# Side-chain changes in a minibinder against a SocA family protein

Target, a SocA family protein from a Bacteroidales bacterium (possibly a single domain): MKKEELEKLKAVLLYIIQHSKQDRRDVYSIVKTAYYAQQDHFVYRALPLFKDKIAALPFGPVPSAMYDILKMARVDASVSVYQQNQAMKDVALSIGFENERFYAKESADLDRLSVSDIESLNAAIEKVSCMNFDEIVADTHSQEWHRAYSSPGRHYMSDANIAREAGADESIVSYLQDSLDFLEALN

Starting minibinder, 68 residues: MKEEDVKFLISKLKEKFGERLKNGKLDSIFLFEMSDYVQEIAKKNKIEFSDDYEEEEIIFAFVKEVSK

Predicted complex (target, then binder):
Amino acid sequence: MKKEELEKLKAVLLYIIQHSKQDRRDVYSIVKTAYYAQQDHFVYRALPLFKDKIAALPFGPVPSAMYDILKMARVDASVSVYQQNQAMKDVALSIGFENERFYAKESADLDRLSVSDIESLNAAIEKVSCMNFDEIVADTHSQEWHRAYSSPGRHYMSDANIAREAGADESIVSYLQDSLDFLEALN
Amino acid sequence: MKEEDVKFLISKLKEKFGERLKNGKLDSIFLFEMSDYVQEIAKKNKIEFSDDYEEEEIIFAFVKEVSK
């Protein structure tokens, strides 16, 4: 992951932690909020909010790098499991963990978040605030989740399919796929 | 992961969390506790996870056993 992409992911993560209700700052609520925000942004802007691979875990979709960062933030940075990626470890050091809840040690860099980014983040935060664990699991065990979960290997969900099943028409899905291909080609 | 190690980890989850899960509701904090415990037990018994999918699948199998 490029440095700029990680800094954007950091801004997204800190924003979610800072703006979520206290009882929604556990690991599950944070990763599902990020998932819903990404899905919303795919549908309404035909662009990703942040760069991460969405894994179909047994309890629903999870942004993989974000989940790893949150697990690093809970464990002392000197633990060998987290020593292989200093950039992700640095992001984790901006996050604290107390009483089974995460908190932000610094403010989200709002210069990295567009108006449309914040709109998707706020919509997702509100959505998760109105749902319990069982409702989120049921809602996110979607058709694309089932396809990915049943696939051999890493169980990664398709961004295009995530958008499609959320109500994006084929013109939006096509635009999103072109945008993802263009962004990949610039690298 | 060997089938015997999967069964062992599930048995440890049942021993530690079985009554709590049977008498309560699963939530995200409970999942986090299960993840911590199963990783601790695996480490003590020199059982390695290939990735987070493998670990969470064991927890999911445990939850399904207790639920039905």
């Amino acid at each position: 992951m490029k440095k700029e992409e990680l800094e954007k992911l950091k801004a997204v993560l800190l924003y979610i932690i800072q703006h979520s209700k206290q009882d929604r700052r556990d690991v599950y609520s944070i990763v599902k909020t990020a998932y819903y925000a990404q899905q919303d942004h795919f549908v309404y802007r035909a662009l990703p909010l942040f760069k991460d691979k969405i894994a179909a875990l047994p309890f629903g979709p999870v942004p993989s790098a974000m989940y790893d960062i949150l697990k690093m933030a809970r464990v002392d940075a000197s633990v060998s499991v987290y020593q292989q990626n200093q950039a992700m470890k640095d992001v984790a050091l901006s996050i604290g963990f107390e009483n089974e809840r995460f908190y932000a040690k610094e403010s989200a860099d709002l210069d990295r978040l567009s108006v449309s980014d914040i709109e998707s983040l706020n919509a997702a935060i509100e959505k998760v605030s109105c749902m319990n664990f069982d409702e989120i699991v049921a809602d996110t065990h979607s058709q694309e989740w089932h396809r990915a979960y049943s696939s051999p290997g890493r169980h990664y969900m398709s961004d295009a399919n995530i958008a499609r099943e959320a109500g994006a028409d084929e013109s939006i899905v096509s635009y999103l796929q072109d945008s993802l291909d263009f962004l990949e080609a610039l690298n | 992961m060997k089938e015997e190690d999967v069964k062992f980890l599930i048995s440890k989850l049942k021993e530690k969390f079985g009554e709590r899960l049977k008498n309560g509701k699963l939530d995200s904090i409970f999942l986090f506790e299960m993840s911590d415990y199963v990783q601790e037990i695996a480490k003590k018994n020199k059982i390695e996870f290939s990735d987070d999918y493998e670990e969470e699948e064991i927890i999911f199998a445990f939850v399904k056993e207790v639920s039905k």

The target site comprised a loop segment, Leu57–Pro58–Phe59, and surrounding residues including Tyr28, Tyr67, Tyr82, Phe133, Tyr149 and His155. Lys71, Arg74, Asp68, Glu100 and Asp134 contributed charged groups.

All structures and effects on binding described here were computed, not measured. Each step altered the best design so far, called the parent, and was compared with it.

## Binder helices 2 and 3

Step 1 introduced Ile59Pro into helix 3, and predicted binding was essentially unchanged. Neither the starting design nor the variant could be placed reliably on the target, so the comparison said little about tolerance of proline. The mutation was not kept.

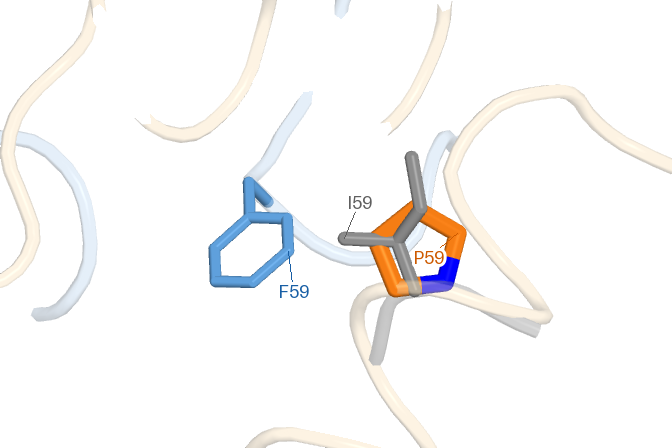
Ile59Pro near target Phe59, with the old side chain in gray, the new one in orange and the target in blue. Throughout, dashed lines are the polar contacts of just the one model drawn; the text goes by what most predictions agree on, which may be fewer bonds.

In step 2, Glu33Gln in helix 2 strengthened predicted binding. The glutamine made no consistent contact with the target, leaving the gain without a direct structural explanation, although removing a negative charge may have eased the approach to nearby acidic groups. This variant became the parent.

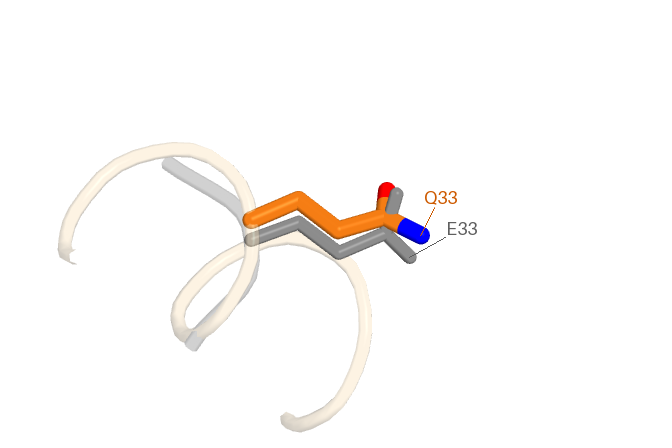
Glu33Gln, with no target residue near enough to be drawn.

## Helix 3 and the target's Leu57–Phe59 loop

Predicted binding was far weaker after Glu56Val in step 3. Binder Glu56 had lain against target Leu57, Pro58 and Phe59 and hydrogen-bonded to the Phe59 backbone. Valine is shorter and has no polar side-chain group, and the variant had no dependable docking position. The glutamate probably acted as an anchor, and it was retained.

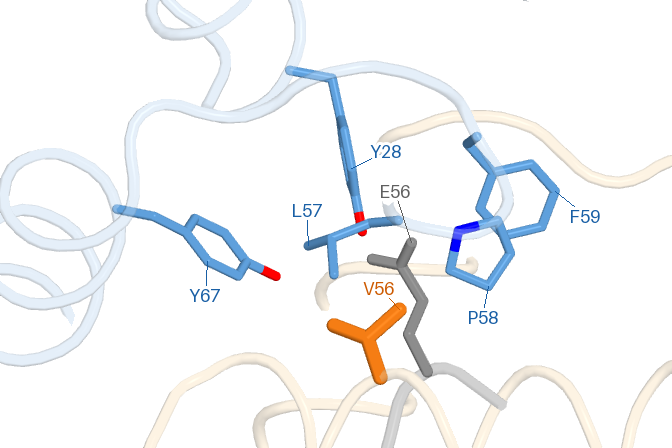
Glu56Val beside target Tyr28, Leu57, Pro58, Phe59 and Tyr67.

Step 4, Phe60Ile, gave weaker predicted binding and was discarded. The binder's Phe60 ring had rested on target Pro58 and Phe59, whereas the isoleucine variant could not be positioned with confidence. A flat ring may suit these cyclic side chains better than a branched aliphatic group does.

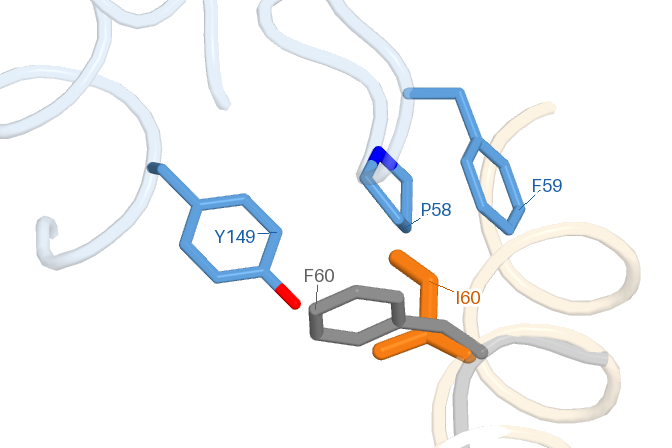
Phe60Ile, with the variant laid onto the parent's pose, near target Pro58, Phe59 and Tyr149.

With Tyr53Phe in step 5, predicted binding became far stronger. Both binder side chains packed against target Leu57, Pro58, Tyr149 and His155, so a change of partners did not account for the gain. One possibility was that the tyrosine hydroxyl had been costly to shield from water or had crowded the site. Phe53 was carried forward.

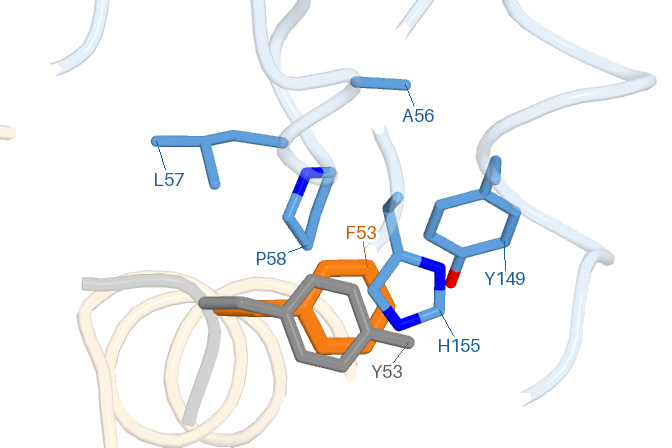
Tyr53Phe among target Ala56, Leu57, Pro58, Tyr149 and His155.

Glu56Ile, in step 6, made predicted binding far weaker. As with valine, no reliable complex emerged. The larger hydrophobic group evidently did not replace the glutamate's combination of loop packing and a hydrogen bond to the target Phe59 backbone, and the parent stood.

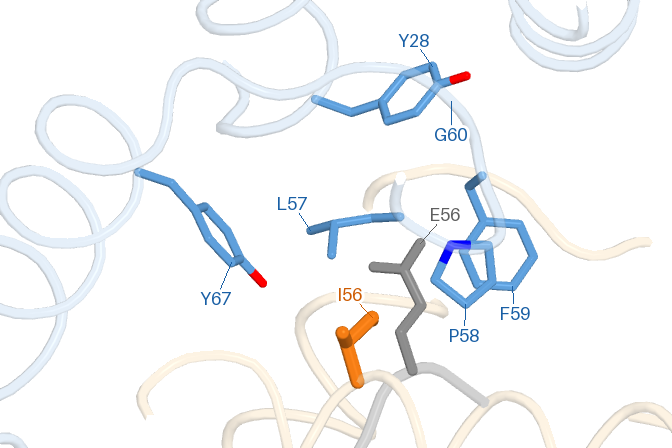
Glu56Ile beside target Tyr28, Leu57, Pro58, Phe59, Gly60 and Tyr67.

Step 7 tested Phe60Trp, which left predicted binding about the same. Tryptophan covered target Pro58 and Phe59 as phenylalanine had. In helix 2, binder Phe32 exchanged target Phe97 for Tyr28 and Tyr67, while binder Leu31 lost contact with Tyr28. The larger ring appeared to fit without offering an advantage and was not adopted.

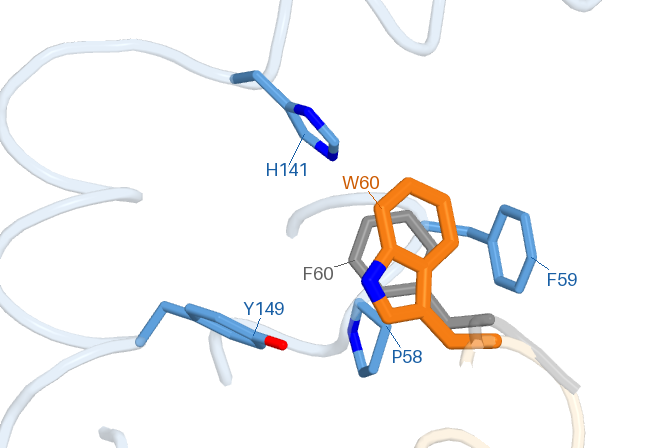
Phe60Trp near target Pro58, Phe59, His141 and Tyr149.

In step 8, Asp51Gly, in the loop preceding helix 3, greatly weakened predicted binding. The backbone of binder Asp51 had hydrogen-bonded to target Tyr82, and the variant's placement was uncertain. Because glycine has the same backbone groups, the cause was probably indirect: added flexibility, or loss of a side chain that can stabilize the start of a helix. Asp51 stayed.

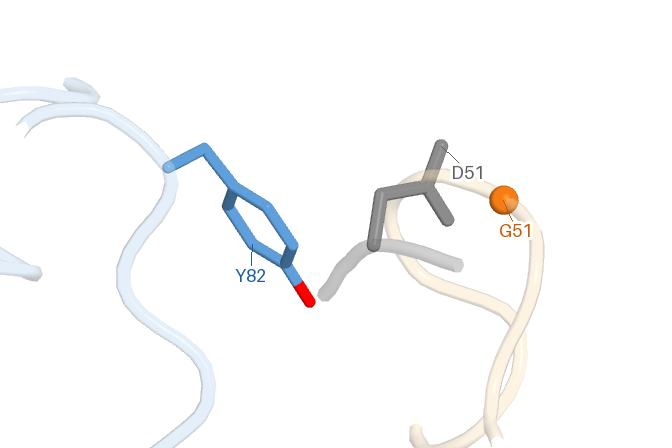
Asp51Gly near target Tyr82, with the variant laid onto the parent's pose.

Phe60His made little difference to predicted binding in step 9. Histidine preserved the packing on target Pro58 and Phe59, although binder Ile59 no longer touched Phe59. Tolerance of this more polar ring suggested that flat shape mattered more here than hydrophobicity. The parent was unchanged.

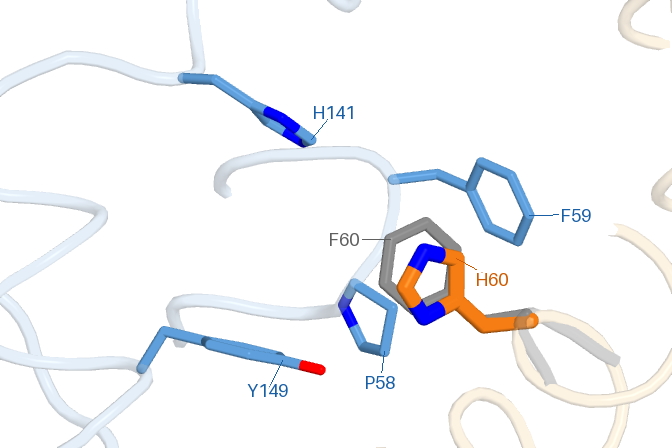
Phe60His near target Pro58, Phe59, His141 and Tyr149.

Step 10, Phe53Leu, produced far weaker predicted binding. Leucine still reached target Leu57 and His155 but not Pro58 or Tyr149, and binder Ile59 lost its contact with target Phe59. Binder Glu55 gained a salt bridge to Lys71 and a hydrogen bond to Tyr82, which did not compensate. The site seemed to need the breadth of the phenyl ring, so Phe53 remained.

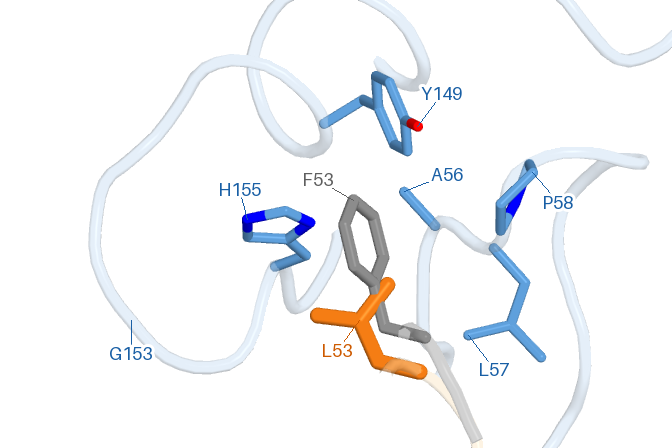
Phe53Leu among target Ala56, Leu57, Pro58, Tyr149, Gly153 and His155.

After Phe60Val in step 11, predicted binding was far weaker. Valine still touched target Pro58 and Phe59, but binder Glu56 and Ile59 both lost their packing on Phe59, and the Glu56 hydrogen bond disappeared. Binder Gln39 picked up a contact with target Ser80. Together with the other substitutions at position 60, this suggested that a ring there helped seat the neighboring residues on the loop. Valine was rejected.

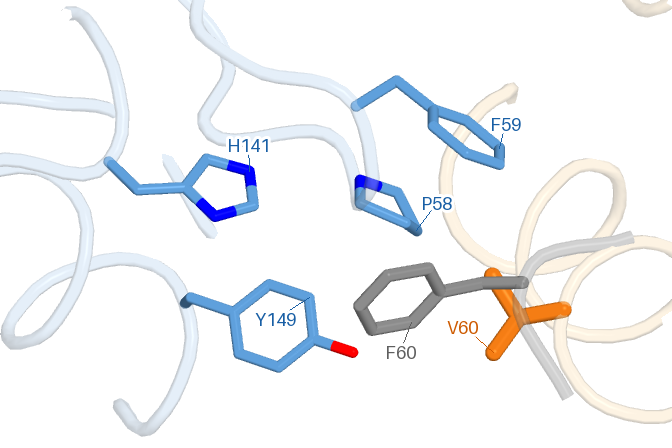
Phe60Val near target Pro58, Phe59, His141 and Tyr149.

## Helix 2 and the wider interface

Step 12 placed Phe32Glu in helix 2, and predicted binding was stronger. The binder phenylalanine had packed against target Val27, Arg74, Phe97 and Glu100. Glutamate kept the Val27 and Arg74 contacts and formed a salt bridge with the arginine. Charge pairing apparently suited this partly polar surface better than a broad hydrophobic contact, and the variant became the parent.

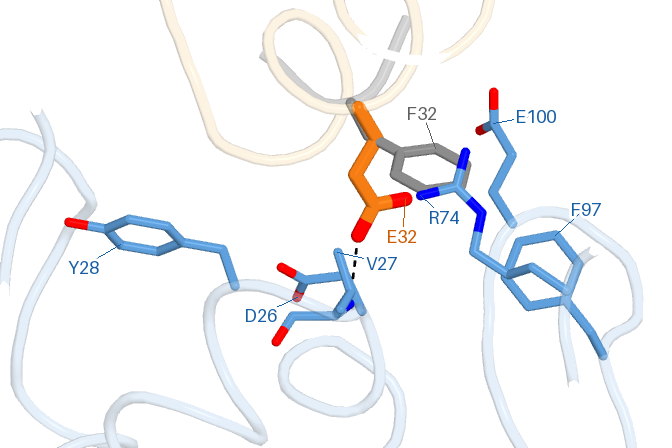
Phe32Glu near target Asp26, Val27, Tyr28, Arg74, Phe97 and Glu100.

Gln39Glu, in step 13, had no appreciable effect on predicted binding. Binder Gln39 had hydrogen-bonded to target Tyr82, whereas glutamate only grazed Lys71, Ala77 and Val79. That hydrogen bond therefore seemed dispensable, or else proximity to the lysine's positive charge offset its loss. Gln39 was kept.

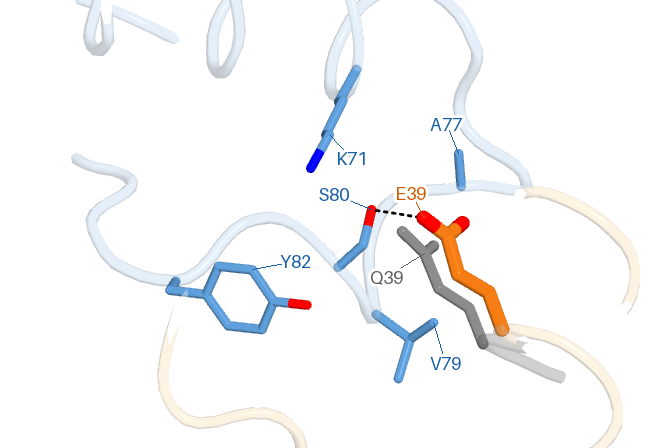
Gln39Glu near target Lys71, Ala77, Val79, Ser80 and Tyr82.

Step 14 combined Ile29Val + Gln39Glu + Glu56His and yielded far weaker predicted binding. Binder position 29 retained target Glu100 but lost Arg101, and Glu39 formed a salt bridge with Lys71. His56 kept Leu57 and Pro58, packed on Tyr28 and Tyr67, and hydrogen-bonded to Tyr67 instead of the Phe59 backbone. Binder Phe53 and Ile59 lost contacts with the target loop, while binder Ser28 and Glu57 gained contacts with Phe133 and Tyr149, respectively. Loss of the Glu56 anchor was a plausible cause, but the combination did not isolate it. None of the mutations was retained.

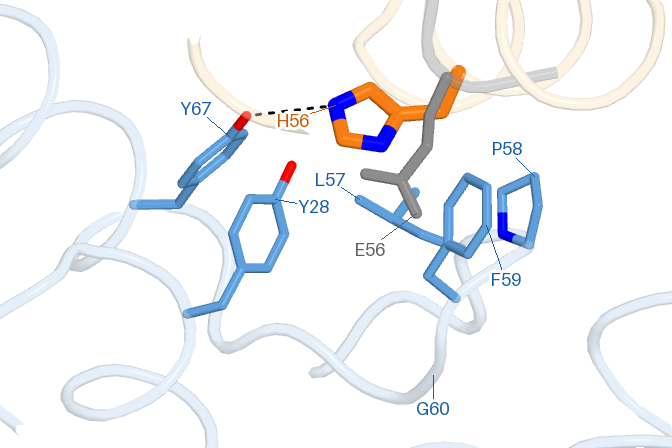
Glu56His beside target Tyr28, Leu57, Pro58, Phe59, Gly60 and Tyr67.

In step 15, Lys44Glu + Ser50Lys + Glu55Val strengthened predicted binding. Binder position 44, in helix 2, had no persistent target contact before or after. Lys50, in the following loop, now brushed target Tyr82, and Val55 in helix 3 touched Tyr82 lightly, where Glu55 had grazed both Tyr82 and Lys71. Binder Gln39 gained packing on Val79 and a hydrogen bond to the Ser80 backbone. Better seating along this edge may have helped, though no single mutation could be credited. All were carried forward.

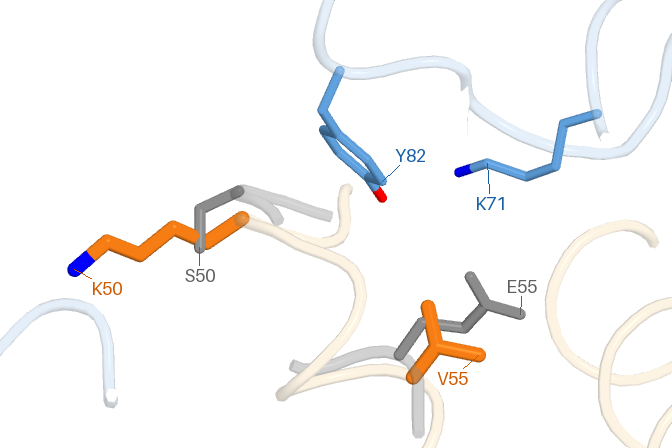
Glu55Val and Ser50Lys near target Lys71 and Tyr82.

Predicted binding was far weaker with Glu32Arg + Asp36His + Glu56Arg in step 16, and the binder docked differently. The salt bridges from binder Glu32 and Asp36 to target Arg74 were lost. Arg32 instead packed on Phe133 and paired with Asp134, while His36 had no stable partner. Arg56 lay against Tyr28 and Phe59 without the backbone hydrogen bond. Removing these carboxylates together probably undid the original arrangement, although their separate contributions were unresolved. The variant was discarded.

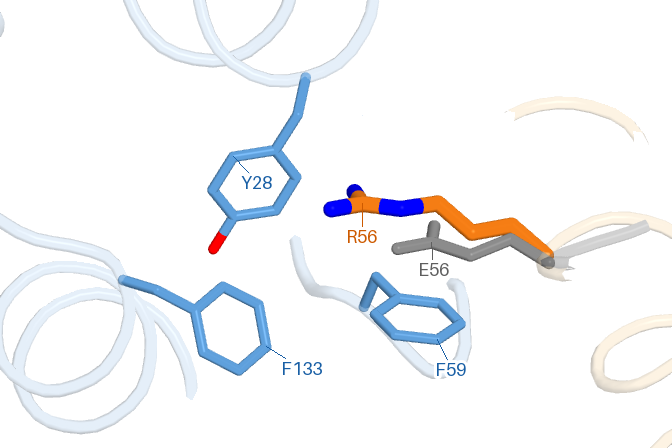
Glu56Arg near target Tyr28, Phe59 and Phe133, with the old binder laid onto the new pose.

## The whole interface

The best design came from step 15 and carried Phe32Glu + Glu33Gln + Lys44Glu + Ser50Lys + Tyr53Phe + Glu55Val. Its predicted binding was far stronger than that of the starting design, and its interface was modelled with confidence.

Final sequence: MKEEDVKFLISKLKEKFGERLKNGKLDSIFLEQMSDYVQEIAKENKIEFKDDFEVEEIIFAFVKEVSK

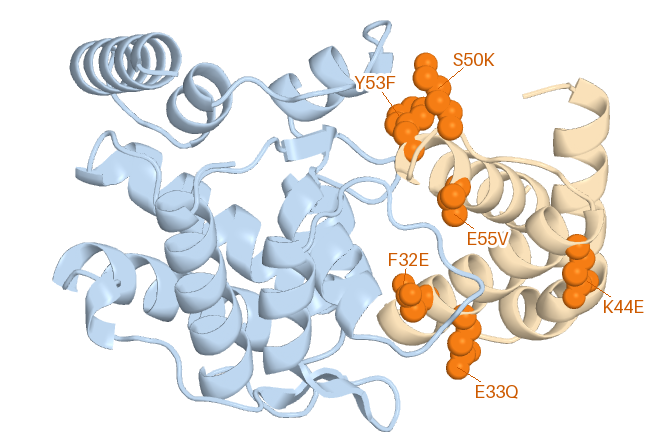
The final complex, with the target in pale blue, the binder in pale orange and side chains that differ from the start as orange spheres.

The predictions favored a binder whose helix 3 gripped the target's Leu57–Phe59 loop. Binder position 53 preferred phenylalanine over tyrosine or leucine. Position 56 preferred glutamate, which both packed on the loop and hydrogen-bonded to its backbone. Position 60 called for an aromatic ring, with phenylalanine, tryptophan and histidine faring alike. Binder Leu26, Leu31 and Ile59 added hydrophobic cover over target Phe59.

Around this core, the predictions favored complementary polar groups. Glutamate at binder position 32 paired with target Arg74, as did Asp36, and glutamine was preferred to glutamate at position 33, where it hydrogen-bonded to target Glu100 in the final model. Binder Asp52 paired with Lys71, though it also lay close to the like-charged Asp68. The changes to avoid, according to the predictions, were valine or isoleucine at positions 56 and 60, glycine at 51, loss of the ring at 53, and joint replacement of the acids at 32, 36 and 56 with basic residues.